# An antibody Fv against 2'-deoxynucleoside 5'-phosphate N-hydrolase 1

The starting design is an antibody Fv that sits across a loop and the adjoining helix of 2'-deoxynucleoside 5'-phosphate N-hydrolase 1, mostly through its light chain. All structures and binding effects here are computed and await experimental confirmation.

Target: MKKKLYIGCALTNIPVDKRKILLEMIVKIKKELSNHFEILEFLGVDDLGTDRPFSPREIYNFDIKECLMKTDYFLAICDYPALGLGYEIATAVEKRGIPVLALAHKDSKVSRCIVGIDHPNFHFMYYDSVEDIIEKTFKTLTN

Starting design: VH: QVQLVQSGAEVKKPGASVKVSCKASGYTFTDHYIHWVRQAPGQGLEWMGYIDPKNGETKYNEKFRGKATMTSDTSASTAYMELSSLRSDDTAVYYCAREGLLSSALDYWGQGTTVTVSS VL: DIVMTQSPSTLSASVGDRVTITCKASQDIYMSLAWYQQKPGKAPKLLISDADYLESGVPSRFSGSGSGTEFTLTISSLQPDDFATYFCQQFFKEPLTFGQGTKLEIK

Structure prediction before any mutation:
Amino acid sequence: MKKKLYIGCALTNIPVDKRKILLEMIVKIKKELSNHFEILEFLGVDDLGTDRPFSPREIYNFDIKECLMKTDYFLAICDYPALGLGYEIATAVEKRGIPVLALAHKDSKVSRCIVGIDHPNFHFMYYDSVEDIIEKTFKTLTN
Amino acid sequence: QVQLVQSGAEVKKPGASVKVSCKASGYTFTDHYIHWVRQAPGQGLEWMGYIDPKNGETKYNEKFRGKATMTSDTSASTAYMELSSLRSDDTAVYYCAREGLLSSALDYWGQGTTVTVSS
Amino acid sequence: DIVMTQSPSTLSASVGDRVTITCKASQDIYMSLAWYQQKPGKAPKLLISDADYLESGVPSRFSGSGSGTEFTLTISSLQPDDFATYFCQQFFKEPLTFGQGTKLEIK
Repeated sequence: MKKKLYIGCALTNIPVDKRKILLEMIVKIKKELSNHFEILEFLGVDDLGTDRPFSPREIYNFDIKECLMKTDYFLAICDYPALGLGYEIATAVEKRGIPVLALAHKDSKVSRCIVGIDHPNFHFMYYDSVEDIIEKTFKTLTN
Repeated sequence: QVQLVQSGAEVKKPGASVKVSCKASGYTFTDHYIHWVRQAPGQGLEWMGYIDPKNGETKYNEKFRGKATMTSDTSASTAYMELSSLRSDDTAVYYCAREGLLSSALDYWGQGTTVTVSS
Repeated sequence: DIVMTQSPSTLSASVGDRVTITCKASQDIYMSLAWYQQKPGKAPKLLISDADYLESGVPSRFSGSGSGTEFTLTISSLQPDDFATYFCQQFFKEPLTFGQGTKLEIK
């Protein structure tokens, strides 16, 4: 039975062209990781088969109840800041105590509060390619 | 507190039209979608559509497209639904209901307006 | 359209009983489900939003659970005031759809 991997990423309030690049990257990551993990991810990557705008309660239920509270591992793509992603990281590290890998592109500016998290289940690294993300994910989360 | 008060019962002949009103109070009218739901005698609930009072945008259940027209008047804090070309199977109770902000459930309902279509 | 199927259609129970009403969705609606109570001649009243959230002013004997395609409304100790018809409703995808209703009759 495959272990569950949740991929979290901030996609709100970023330039449209940057969002497109980020979404394409996430698609590649999912494709490569799905051979070894059951991938959990909802909003910002795929339309869940509806064009209704989601309420705040629905977003919380998707991201937290259906994903973060059920996953075995959390991969956080921290290229861009968001309050929601910060909440997810804190929940995964402090409440769930599951392995968390937070990755940011080497040119990204990441909150020092996130980079500085001091828990044995948490790892922060920079990446420079999709292939690097895949390698670090396997190296960090499967062993 | 939050209240939706609908216009009174209507008796109509086939082919006529009817306009039902839904006056909101106790909250900021433009902050919430207003839905319309019908209930035929002895039957369940059927969603007809909604209006965004902020900009007048509407979404209809395709079953009622062309039959129902939803509008609002922000100065009167009132939503309207007009039914055209009435037939006997349009006989029902018509409710307006408010969509919540934290949840999309329908948190407050009008008392209902009975529309009877008979020859 | 997403079909919502309730069971049972009619339920007879005594005061103090634990009552369970089920609602089945024809596809995954995650937790985008509400429960309403309707008494004769009255408008529906929201009891539970988002599958398990008890609305303010609703007695704590009511609870909701489920996600995906199967959902339940539970009344832990039935009271005379609970005689009504209960509807589930999905708000995941348009058109919004209701279950056919469960009529709860108190003996």

Numbering is sequential along each chain. On the target helix, R57 hydrogen-bonds backbone to backbone with heavy L102 and lies against light D50 and Y53, while target E58 meets light S32 and F91. In the target loop, R52 contacts heavy S104 and CDR-L3. Each variant is compared with the baseline, the best design up to that point.

## The CDRs along the target loop and helix

Heavy L102V + light E94L alters the backbone partner of target R57 and a glutamate that salt-bridges target R52 but lies near target D51. One would expect this variant to bind more tightly than the starting design, and it becomes the baseline. Heavy V102 keeps the backbone bond and adds packing on R57, while light L94 rests against D51. Better packing and relief of charge repulsion may both contribute.

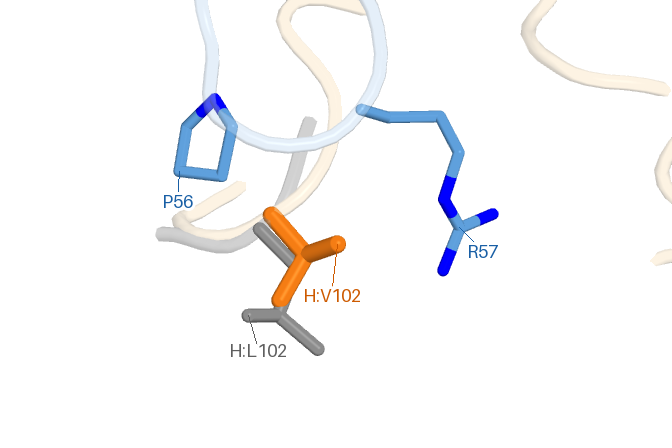
Heavy L102V is shown with the old side chain gray, the new one orange, and target P56 and R57 blue. Each close-up shows one of several predicted models, with close polar atoms joined by dashes; a bond that most other predictions lack is treated as absent in the text.

Light M31E + F91N replaces a methionine lying against target N61 and K65 and a ring resting on target E58. The predicted call is that binding is sharply down. No reliable pose emerges, so lost nonpolar packing is only a plausible explanation.

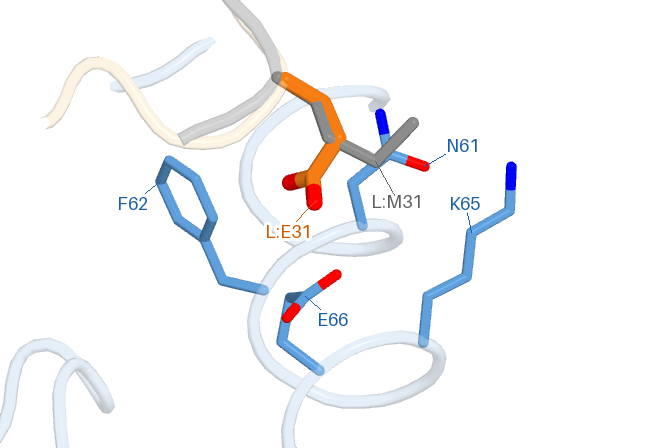
Light M31E is laid onto the baseline pose beside target N61, F62, K65 and E66.

Heavy Y33I + light S32I changes a tyrosine that grazes target R52 and a serine that hydrogen-bonds to target E58. The Fv ends up binding much worse in the prediction. Light I32 lies against target F54 and E58, and CDR-H3 gains contacts, but the serine's bond disappears along with light F91's packing on E58. A bulky nonpolar group probably suits this carboxylate poorly.

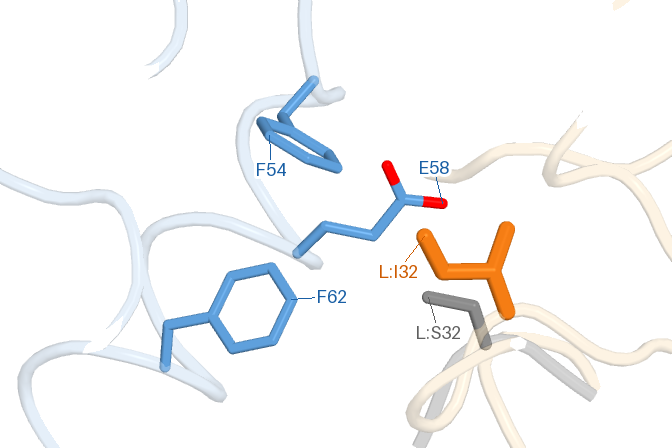
Light S32I is shown with target F54, E58 and F62.

Heavy H35F + heavy V102A + light Y53F affects a histidine at the fringe of target R52 and two residues packed against target R57. If these are introduced, the computed verdict is severe impairment. Light F53 still meets R57, and heavy F35 has no steady contact. Heavy A102 keeps only the backbone bond, suggesting that alanine is too short to pack here.

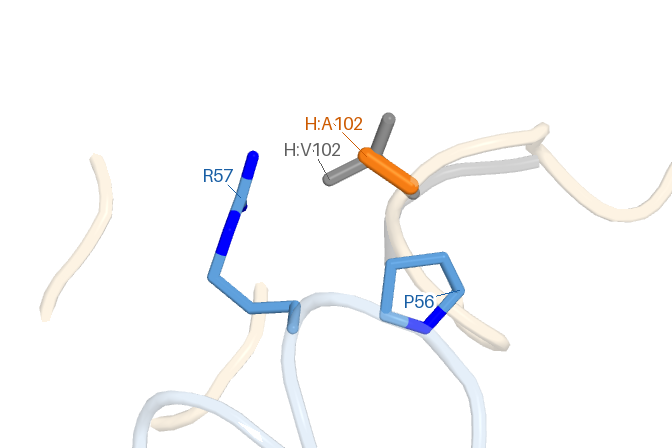
Heavy V102A is shown with target P56 and R57.

## Around target D51, R52 and R57

Heavy N55T + light L94W changes an asparagine with no stable target contact and the leucine resting on target D51. One would expect tighter binding, and both substitutions are carried forward. Light W94 lies against target R52, plausibly because an indole offers arginine a broad, electron-rich face. Relative to the baseline, backbone hydrogen bonds are gained from heavy V102 to target S55 and from light F91 to R52. Heavy T55 makes no steady contact.

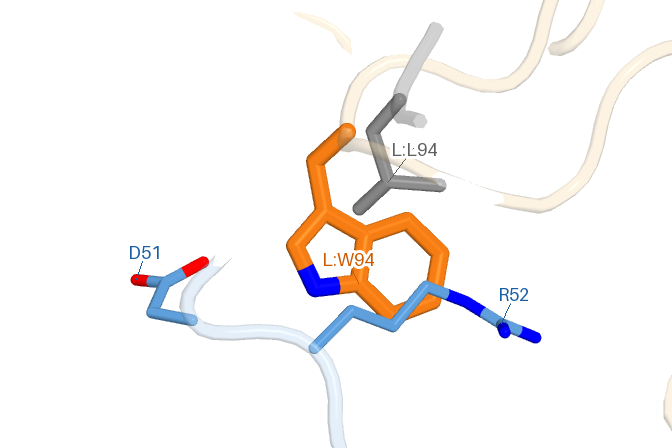
Light L94W is shown with target D51 and R52.

Heavy Y33K + heavy V102I + light Y30F alters a tyrosine now without steady contact, the valine on target S55 and R57, and a ring against target L48 and F62. The predicted call is that binding is up, and all three join the baseline. Their contacts are unchanged, although light F92 gains a backbone hydrogen bond to target R52. Isoleucine may fill its site better and phenylalanine may suit its nonpolar neighbours, but neither effect is isolated.

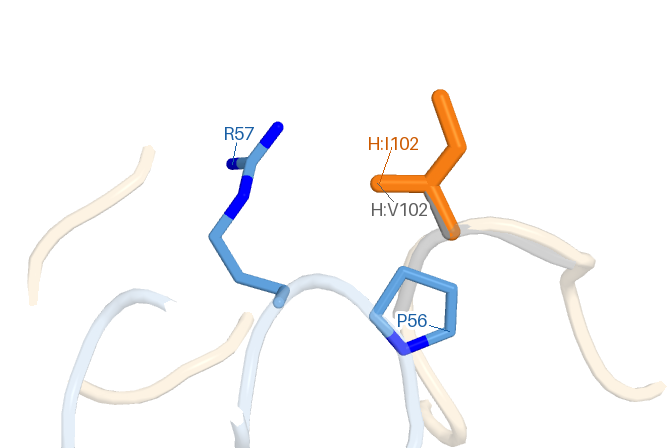
Heavy V102I is shown with target P56 and R57.

Light Y53Q + W94T replaces rings lying against target R57 and R52, respectively. The modelled Fv ends up binding worse. Both new residues still touch their arginines, light T94 hydrogen-bonds to target D51, and heavy K59 and E99 gain salt bridges. However, R52 loses its hydrogen bonds with heavy S104 and light F92 and lies near the like-charged heavy K33. The added polar contacts apparently do not compensate.

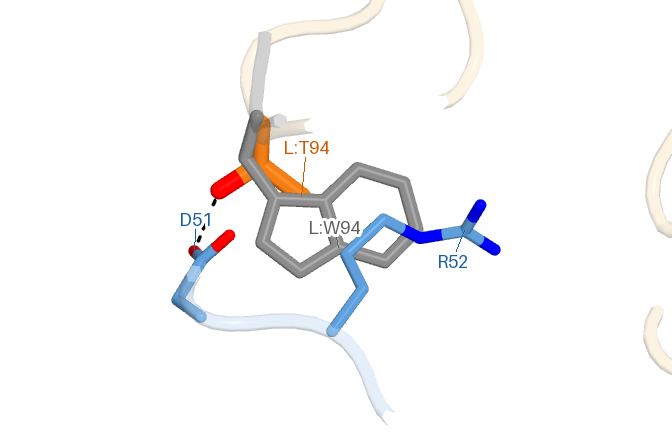
Light W94T is shown with target D51 and R52.

Heavy S104D + light D50G + light F92Y changes a hydrogen-bond partner of target R52, an aspartate against target R57, and a ring covering target G49, T50 and F54. With these introduced, the expected verdict is major impairment. The Fv cannot be placed with confidence, so contacts cannot show which substitution matters.

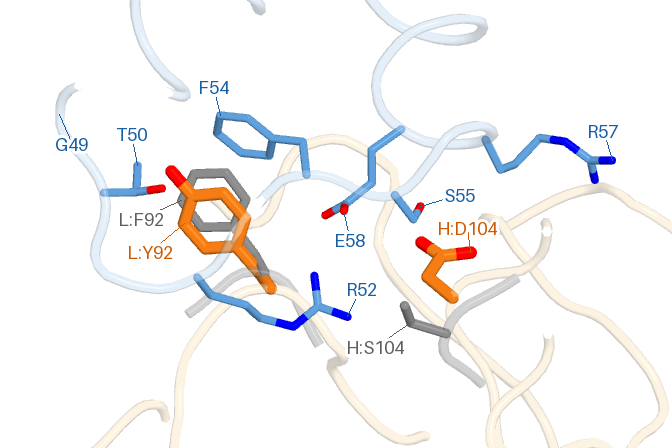
Light F92Y and heavy S104D are shown with target G49, T50, R52, F54, S55, R57 and E58.

## Heavy 102, light 30 and CDR-L3

Heavy I102V + light F30Y + light F91Y shortens the side chain on target R57 and adds hydroxyls to two rings, one against target L48 and F62, the other against target E58. One would expect weaker binding than the baseline's. Heavy V102 and light Y91 retain their contacts, while light Y30 trades L48 for a hydrogen bond to target E41, and light F92 leaves target G49. Reduced packing may outweigh the new bond.

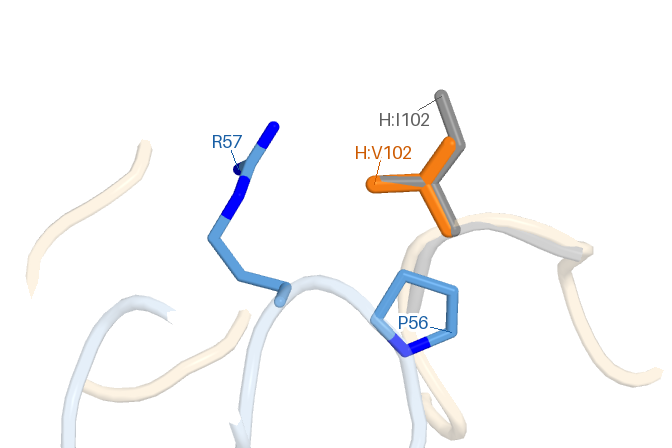
Heavy I102V is shown with target P56 and R57.

Heavy I102T + light F30Y places hydroxyls in the side chain against target R57 and on the ring against target L48 and F62. The computed call is that binding is far down. Both positions keep their partners, and only light F92's contact with target G49 is lost, so the contacts explain little. Threonine is branched like valine, and its polarity may be the drawback.

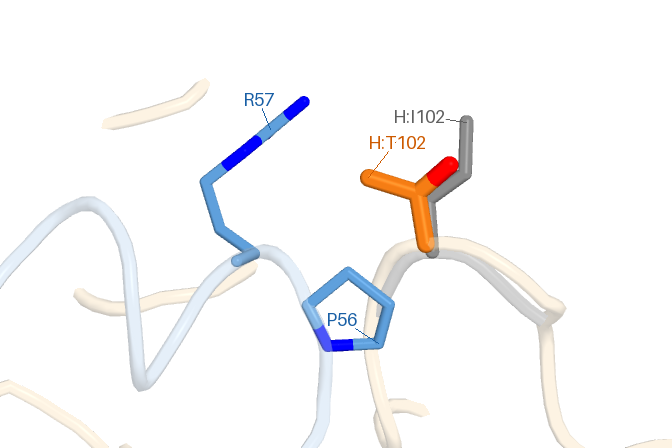
Heavy I102T is shown with target P56 and R57.

Light F30Y + W94E restores the starting residues at the sites touching target L48 and F62 and target R52. The Fv is predicted to end up binding worse. Light Y30 keeps its packing. Light E94 salt-bridges R52 but again sits near target D51, and R52 loses its bonds with heavy S104 and light F92. The neighbouring acid probably undercuts the benefit of charge pairing.

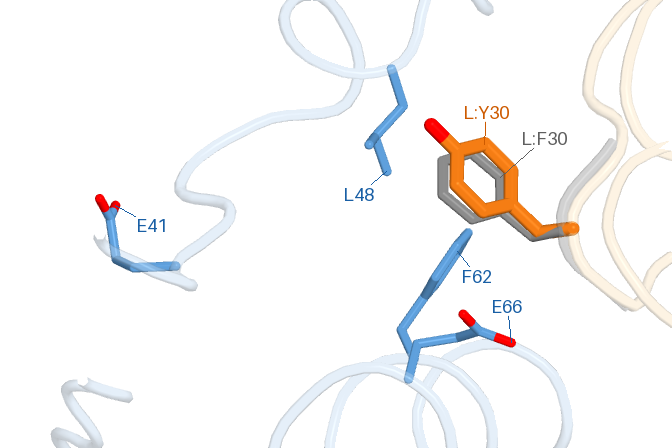
Light F30Y is shown with target E41, L48, F62 and E66.

## The residues facing target R57 and E58

Light S32G + D50P replaces the serine bonded to target E58 and the aspartate against target R57. If both are introduced, the predicted verdict is strong impairment. No dependable pose results. Beyond removing polar groups, glycine and proline may change the shapes of their loops.

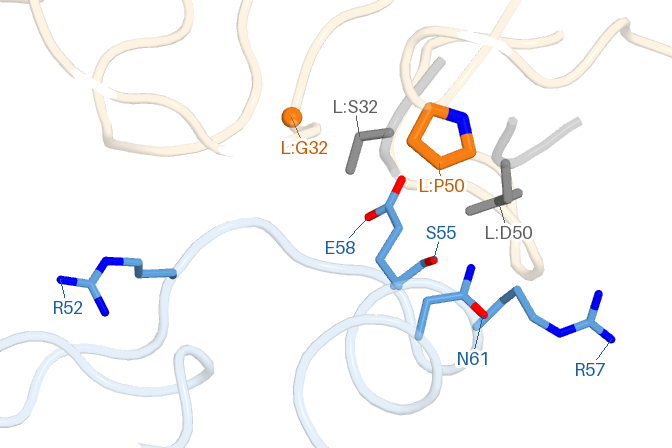
Light D50P and S32G are shown with target R52, S55, R57, E58 and N61.

Heavy I102W + S104R enlarges the residue packed on target R57 and the serine bonded to target R52. One would expect much weaker binding. Heavy W102 keeps its backbone bonds but packs on target P56 instead. Heavy R104 salt-bridges target E58 yet brings positive charge against R52, and light F92 loses several contacts with the target loop. Crowding and repulsion are likely causes.

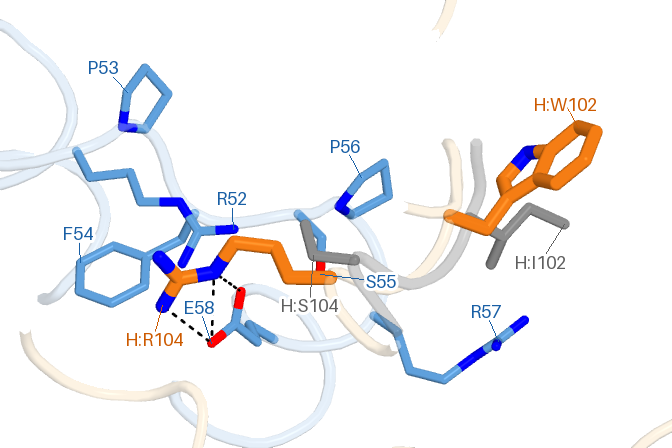
Heavy S104R and I102W are shown with target R52, P53, F54, S55, P56, R57 and E58.

Light D50W + Y53W puts tryptophan at both CDR-L2 positions that touch target R57. The modelled call is that binding is steeply down. The pose is uncertain, but two indoles may be too bulky here, and a negative charge near the arginine is lost.

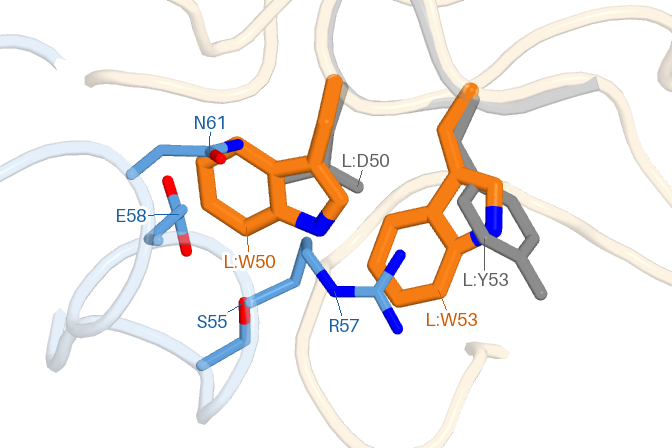
Light D50W and Y53W are laid onto the baseline pose beside target S55, R57, E58 and N61.

## CDR-L3 and the target loop

Light K93S + W94D replaces the residues resting on target T50 and R52. The Fv ends up with far worse predicted binding. The pose shifts, neither new residue holds a steady contact, and R52 loses its bonds with heavy S104 and light F92. Short polar side chains probably cannot cover this loop, and aspartate may also be repelled by target D51.

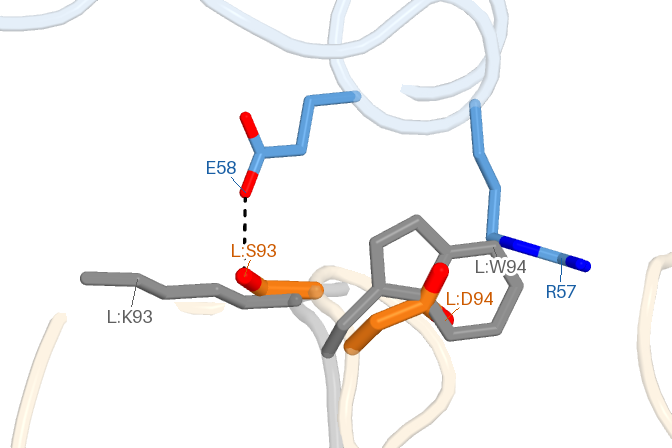
Light K93S and W94D are shown with target R57 and E58, with the baseline Fv laid onto the new pose.

Heavy I102V + light K93R + light L96I changes residues that pack on target R57, pack on target T50 and brush target R52, respectively. With these introduced, the computed verdict is severe impairment. Heavy V102 loses the backbone bond to target S55, and light I96 has no stable contact. Light R93 keeps T50 and adds a hydrogen bond to the backbone of target G49. These modest changes do not readily explain so large a loss.

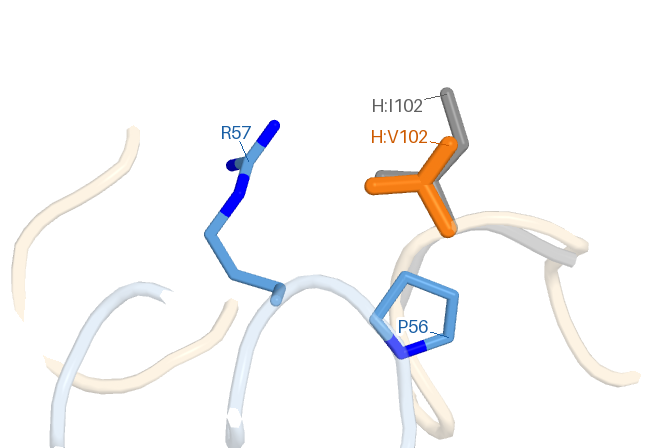
Heavy I102V is shown beside target P56 and R57.

## The interface as a whole

The best design is the baseline established by the sixth variant. It carries heavy Y33K + N55T + L102I and light Y30F + E94W, has a confidently modelled interface, and is predicted to bind far better than the starting design.

Final design: VH: QVQLVQSGAEVKKPGASVKVSCKASGYTFTDHKIHWVRQAPGQGLEWMGYIDPKTGETKYNEKFRGKATMTSDTSASTAYMELSSLRSDDTAVYYCAREGLISSALDYWGQGTTVTVSS VL: DIVMTQSPSTLSASVGDRVTITCKASQDIFMSLAWYQQKPGKAPKLLISDADYLESGVPSRFSGSGSGTEFTLTISSLQPDDFATYFCQQFFKWPLTFGQGTKLEIK

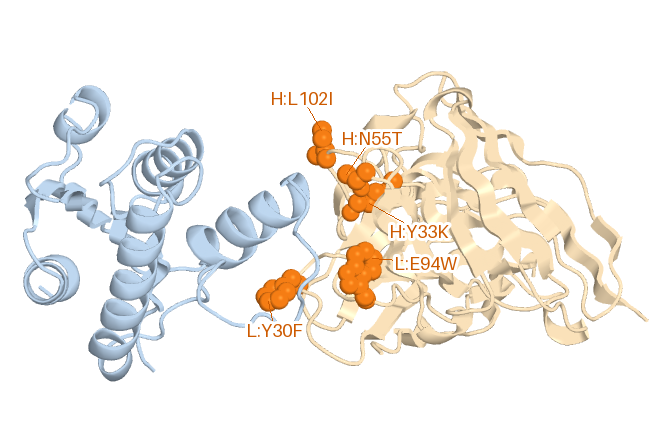
The final complex is shown with the target pale blue, the Fv pale orange, and side chains that differ from the start as orange spheres.

Because every variant combines substitutions, preferences at single positions are inferences. The predictions favor packing against the target's two arginines, with a medium-sized, branched nonpolar residue at heavy 102, preferably isoleucine, on R57 and tryptophan at light 94 on R52. They favor small hydrogen-bonding serines at heavy 104 and light 32, facing target R52 and E58, and phenylalanine at light 30 against target L48 and F62.

The favored design also keeps light F91 on target E58, light F92 and K93 along the target loop, light D50 and Y53 against target R57, and light M31 on target N61 and K65. Light D52, never varied, salt-bridges target K65.

The predictions disfavor acids at light 94, charge at heavy 104, tiny, polar or very large side chains at heavy 102, and glycine, proline or added bulk in the light 32 and 50 pair. Extra hydrogen bonds and salt bridges do not appear to pay when they disturb the existing fit around target R52, R57 and E58.